The starting design was a 118-residue nanobody that sat against the HPr domain of Escherichia coli multiphosphoryl transfer protein 2, mainly through its CDR2 and CDR3 loops. Every structure and outcome here was predicted by a model, and none was measured.

Target sequence: ALIVEFICELPNGVHARPASHVETLCNTFSSQIEWHNLRTDRKGNAKSALALIGTDTLAGDNCQLLISGADEQEAHQRLSQWLRDEFPHC

Starting design: QWQLVESGGGLVQAGGSLRLSCTASGFTLSNLATGWYRQTAGNEREWVAFISSRGITDYADSVKGRFTISRDNAKNTVYLQMNSLKPEDTAVYYCATVERRNPSNISWGQGTPVTVSS

Folding the sequences together gives this model.
Amino acid sequence: ALIVEFICELPNGVHARPASHVETLCNTFSSQIEWHNLRTDRKGNAKSALALIGTDTLAGDNCQLLISGADEQEAHQRLSQWLRDEFPHC
Amino acid sequence: QWQLVESGGGLVQAGGSLRLSCTASGFTLSNLATGWYRQTAGNEREWVAFISSRGITDYADSVKGRFTISRDNAKNTVYLQMNSLKPEDTAVYYCATVERRNPSNISWGQGTPVTVSS
Repeated sequence: ALIVEFICELPNGVHARPASHVETLCNTFSSQIEWHNLRTDRKGNAKSALALIGTDTLAGDNCQLLISGADEQEAHQRLSQWLRDEFPHC
Repeated sequence: QWQLVESGGGLVQAGGSLRLSCTASGFTLSNLATGWYRQTAGNEREWVAFISSRGITDYADSVKGRFTISRDNAKNTVYLQMNSLKPEDTAVYYCATVERRNPSNISWGQGTPVTVSS
């Protein structure tokens, strides 16, 4: 299993639009991907927008993705890059 | 035991309105992320609206301006007010909510059918 650590930089947090983008990207991988909001201690399936919204992730929250599966190396690389480059502009 | 029950569906003419209710029994809906979805035969469920634990609402583009999601904590109920209904809104409507600490644990209702006639 692999972990991506990041800070949510979305000014309005994870609402429907950013949750949908995360859901879409994560569904391209066969690995299980769990979003953990360290402030709220809530863990949500990153392949479900409703679960992501349920983590109550706000701007500045420390978060982790836990990635486990056959394509976990590819998922980790792609998600690390996407969280750095694309996610803040969702 | 623990369940979500949708109600308020039915047959309505285009341009009309319906209010759907999603009531929880056996657990409290307050401060839980809750969503409405809909499904037509042969298709995957389509997201319609979300309400977050803090009450922030979001809508699919196809329903913005016509549908409103809301929550009444005293009645342990989430509503979907559907105005200006179109035949394209015909579907079985489902509500879903998540466990507070583990939002991967999703509870679904049984669904309430809505038919919008032209």

Residues are numbered sequentially along each chain, not by an antibody scheme. The binder's Phe50 rested on a hydrophobic patch formed by target Ala16, Ala49, Leu50 and Ile53, helped by binder Ala33, Trp47 and Val98. CDR2 made polar contacts with target Asp56, while CDR3 ran along target residues 41 to 45.

The first candidate put valine in place of Ser52 and tyrosine in place of both Arg54 and Asp58. Ser52 had grazed target Ile53, Arg54 had formed a salt bridge with target Asp56, and Asp58 had hydrogen-bonded to the backbone of target Ala16. The predicted binding verdict: much worsened. No reliable pose emerged, perhaps because two polar anchors were replaced by bulky rings.

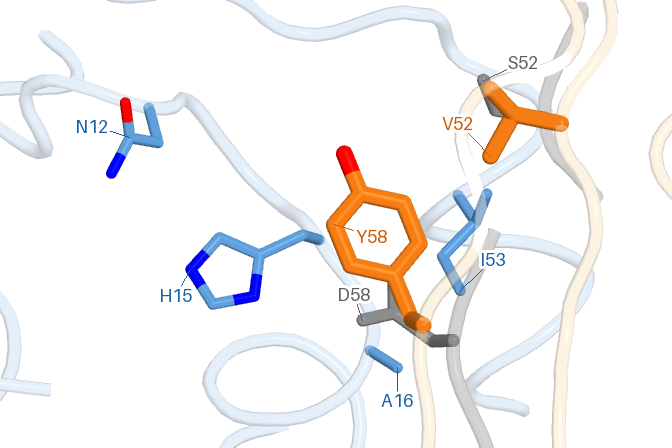
Tyrosine at 58 and valine at 52 near target Asn12, His15, Ala16 and Ile53, with old side chains gray, new ones orange and target residues blue. Throughout, dashed lines are the polar contacts of just the one model drawn; the description keeps to bonds found in a majority of the models.

Next came methionine in place of Val98, which touched target Leu50, and glutamine in place of Arg100, whose backbone hydrogen-bonded to target Arg42. With these mutations, the binder was predicted to bind far more loosely. It could not be placed with confidence, so no contacts explained the loss.

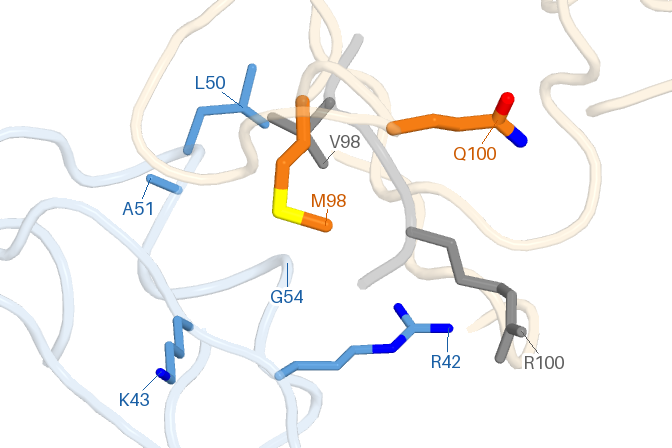
Methionine at 98 and glutamine at 100 near target Arg42, Lys43, Leu50 and Ala51.

Another candidate had threonine in place of Ser52, aspartate in place of Glu99 and leucine in place of Asn105. Only Ser52 had even brushed the target. Carrying these, the binder was expected to bind about as well as the running best, which remained the starting design. The new residues added no contacts themselves, and gains elsewhere on target Leu50 and His15 may have offset losses at target Asp56 and Arg42.

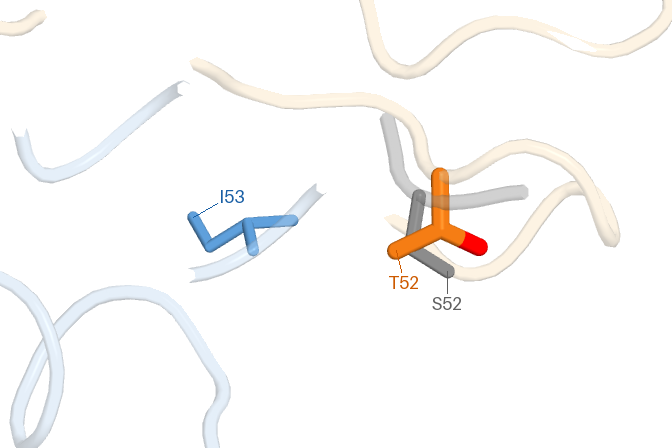
Threonine at 52 beside target Ile53.

Then came arginine in place of Ile56, alanine in place of Val98 and glutamine in place of Arg100. Ile56 had no lasting contact, Val98 lay against target Leu50, and Arg100 sat near the likewise positive target Arg42. The modeled complex suggested tighter binding, and this became the running best. Arg56 reached target His15, Ala98 eased off target Leu50, and binder Ile106 settled onto target Leu50 and Ala51. Gln100 kept the backbone hydrogen bond without the charge repulsion, a plausible benefit, though no mutation was tested alone.

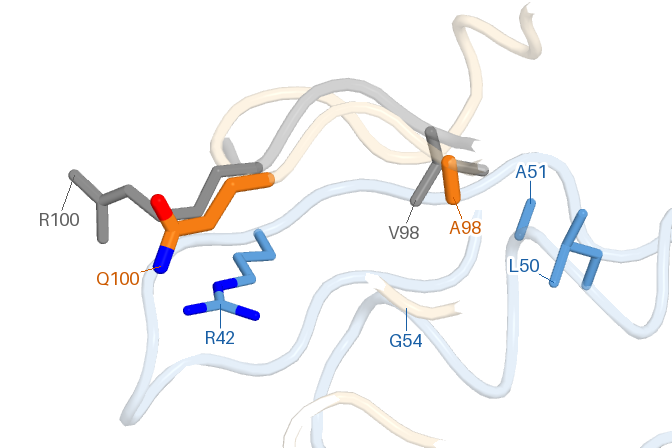
Glutamine at 100 and alanine at 98 near target Arg42, Leu50, Ala51 and Gly54.

That design then received isoleucine in place of Arg56, aspartate in place of Glu99 and arginine in place of Gln100. Arg56 had touched target His15, Gln100 had bonded to target Arg42, and Glu99 had no steady partner. The combination appeared highly detrimental to predicted binding. No trustworthy pose remained, and restoring a positive charge near target Arg42 may have contributed.

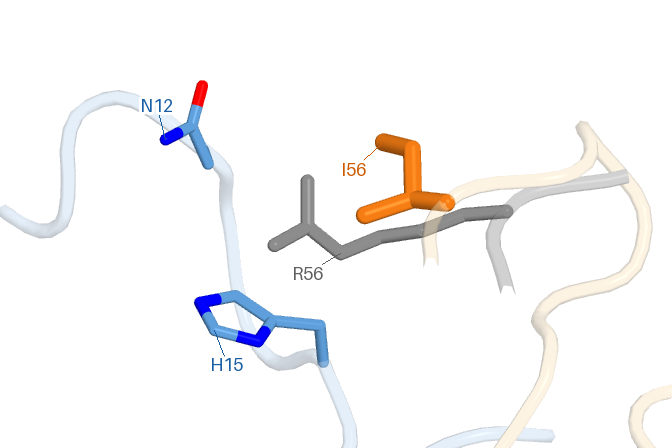
Isoleucine at 56 near target Asn12 and His15.

Isoleucine in place of Arg56 was also paired with proline in place of Gln100, again changing the residues facing target His15 and Arg42. The computed verdict on binding: greatly worsened. Pro100 kept the backbone bond, but Ile56 only skimmed target His15, and binder Trp47 and Asp58 lost contacts with target Ala16. That edge of the patch seemed to have been disturbed.

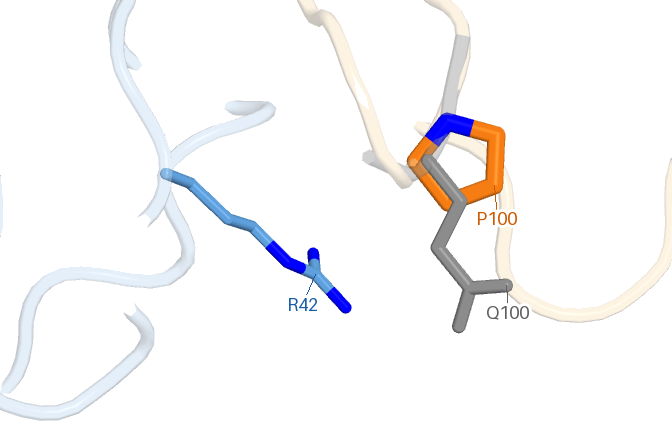
Proline at 100 beside target Arg42.

The next candidate used threonine in place of Ser52, isoleucine in place of Arg56 and valine in place of Ala98. Arg56 had leaned on target His15, while the other two lightly touched target Ile53 and Leu50. Once these were adopted, the binder was predicted to hold more loosely. Thr52 and Val98 packed more closely, but Ile56 lost its partner, and hydrogen bonds to target Ala16 and Arg42 vanished. The added packing apparently did not cover those losses.

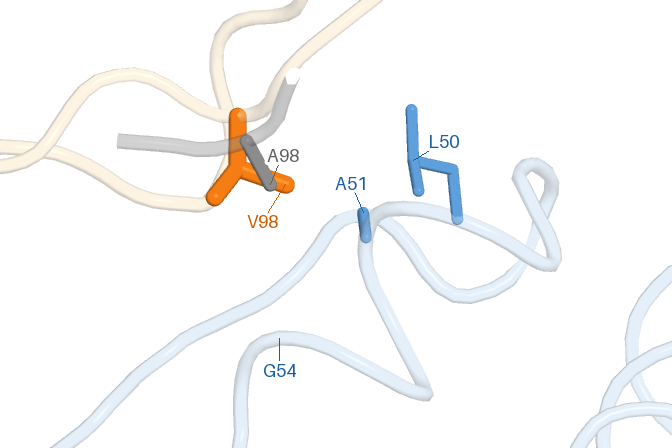
Valine at 98 near target Leu50, Ala51 and Gly54.

A related candidate combined isoleucine in place of Arg56, valine in place of Ala98 and glycine in place of Gln100, at positions that had met target His15, Leu50 and Arg42. By prediction, it was probably a much weaker binder than the running best. Ile56 and Val98 both found packing, but Gly100 lost the hydrogen bond and the neighboring CDR3 shed contacts. Glycine may have left this stretch too flexible.

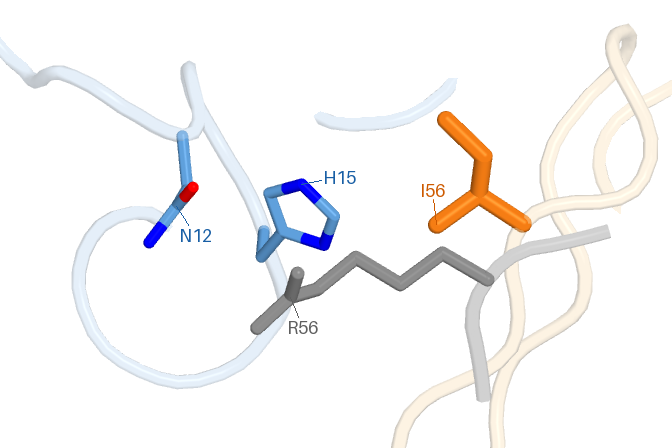
Isoleucine at 56 alongside target Asn12 and His15.

In CDR1 came serine in place of Asn31, which had no stable contact, and valine in place of Thr34, which grazed target Leu50. The modeled complex suggested that the pair tightened binding, and both were carried forward. The Ser31 backbone took over from that of Gln100 in bonding to target Arg42, and binder Ser53 regained a hydrogen bond to target Asp56. Val34 still only grazed the target, so the gain may have come from how the loops were seated.

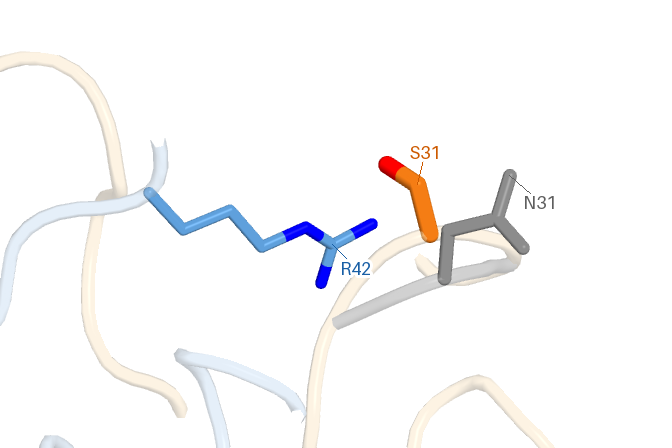
Serine at 31 beside target Arg42, with the old binder laid onto the new pose.

In CDR3 came asparagine in place of Arg101, glycine in place of Pro103 and aspartate in place of Asn105. Of these, only Pro103 had steady contacts in the running best, with target Lys43 and Gly44. The set appeared beneficial to predicted binding and became the running best. None of the new residues held the target, so contacts did not explain the gain. A less positive loop might have suited the nearby target Arg42 and Lys43.

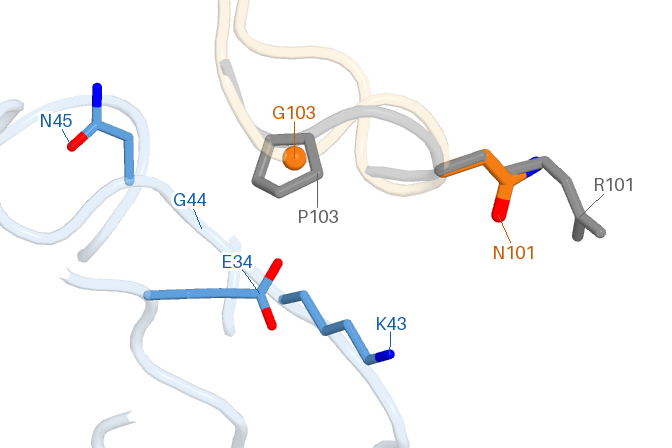
Glycine at 103 and asparagine at 101 near target Glu34, Lys43, Gly44 and Asn45.

Next were phenylalanine in place of Ala33 and leucine in place of both Val34 and Gly103. Ala33 had rested on target Ile53, Val34 had brushed target Leu50, and Gly103 had been free. With these adopted, the modeled binder bound far more loosely. Phe33 met target Gly54 and Leu103 made broad contact, but the pose shifted and binder Phe50 left target Ala16 and Ala49. The ring at 33 may have pried the binder off the patch.

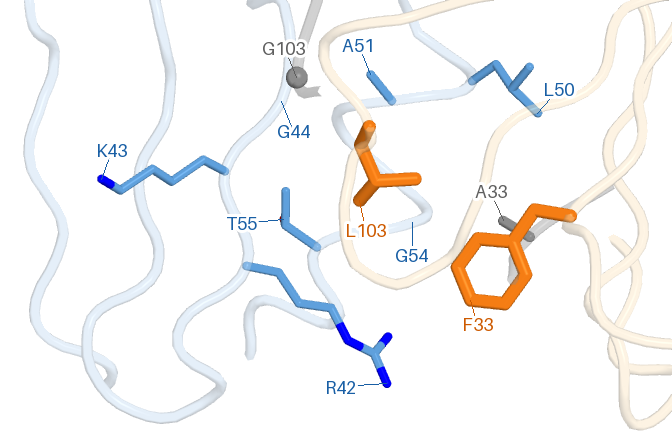
Leucine at 103 and phenylalanine at 33 near target Arg42, Lys43, Ala51, Gly54 and Thr55.

Another candidate put threonine in place of Ser52, valine in place of Ala98 and lysine in place of Gln100. Ser52 had skimmed target Ile53 and Asp56, Ala98 had touched target Ala51, and Gln100 had engaged target Arg42 and Lys43. It was expected to be a weaker binder than the running best. Val98 added target Leu50 and binder Arg56 gained a salt bridge, but binder Ala33 and Phe50 lost hydrophobic packing, which likely mattered more.

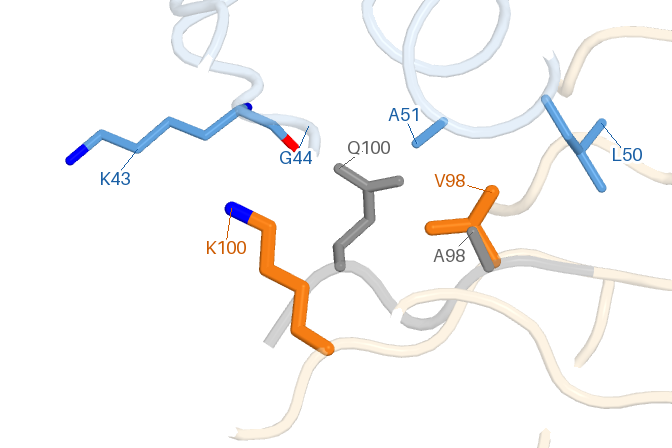
Lysine at 100 and valine at 98 near target Lys43, Gly44, Leu50 and Ala51, with the old binder laid onto the new pose.

Then came tyrosine in place of Phe50, histidine in place of Gln100 and leucine in place of Gly103. Phe50 had covered the patch, Gln100 had held target Arg42 and Lys43, and Gly103 had no partner. The modeled complex suggested looser binding. His100 kept the same neighbors and Leu103 gained some, but Tyr50 lost target Ala49. Its hydroxyl may have fitted poorly on that nonpolar surface.

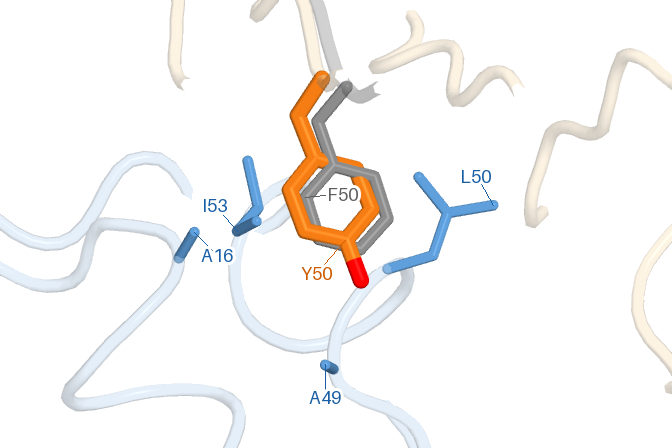
Tyrosine at 50 near target Ala16, Ala49, Leu50 and Ile53.

A further candidate had histidine in place of Ala33, valine in place of Arg54 and tryptophan in place of Ile106. Ala33 had lain on target Ile53, Arg54 had grazed target Asp56 and Leu58, and Ile106 had pressed against target Ser48 and Leu50. These mutations appeared severely detrimental to predicted binding. No dependable pose was found, possibly because the larger rings crowded the interface.

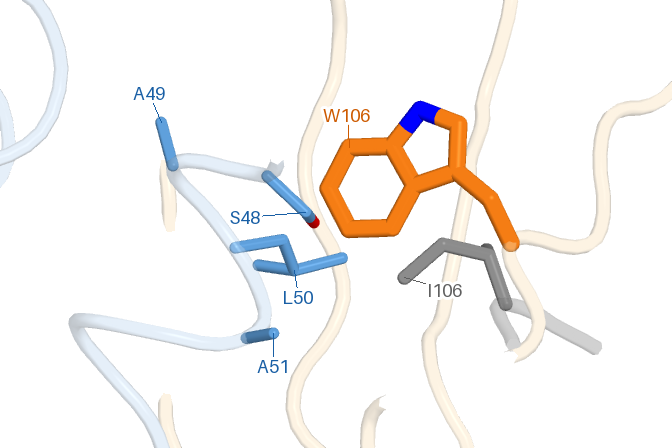
Tryptophan at 106 near target Ser48, Ala49, Leu50 and Ala51.

The best design overall was the tenth candidate, which differed from the start by Ser31, Val34, Arg56, Ala98, Gln100, Asn101, Gly103 and Asp105. It was predicted to bind far better than the starting design, with a confidently modeled interface.

Final design: QWQLVESGGGLVQAGGSLRLSCTASGFTLSSLAVGWYRQTAGNEREWVAFISSRGRTDYADSVKGRFTISRDNAKNTVYLQMNSLKPEDTAVYYCATAEQNNGSDISWGQGTPVTVSS

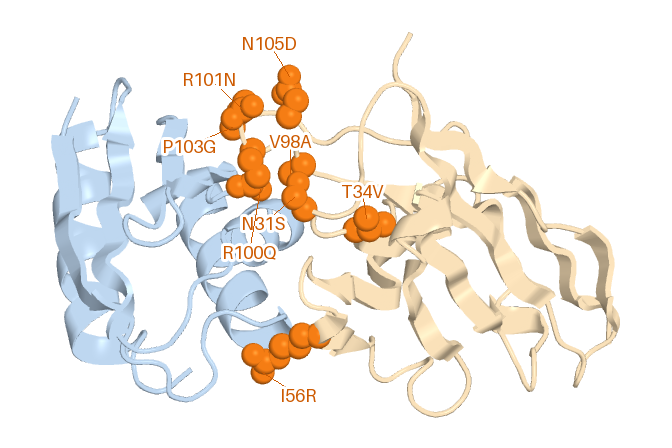
The final complex, with the target pale blue, the binder pale orange and side chains that differ from the start as orange spheres.

The predictions favored a binder that covered the target's hydrophobic patch with phenylalanine at 50, flanked by Trp47, Ile106 and small alanines at 33 and 98. Around it they favored hydrogen bonds: Asp58 and Arg56 to the target backbone at Ala16 and Asn12, Ser53 to target Asp56, and the Ser31 backbone to target Arg42. Beside target Arg42 and Lys43, they favored neutral glutamine at 100 within a less positive CDR3.

Because the mutations came in groups, the warnings are inferences. The predictions disfavored candidates that traded Arg56 for isoleucine, enlarged positions 33, 50, 98 or 106, or replaced Gln100, and extra contacts elsewhere did not rescue those that loosened position 50's hold on the patch.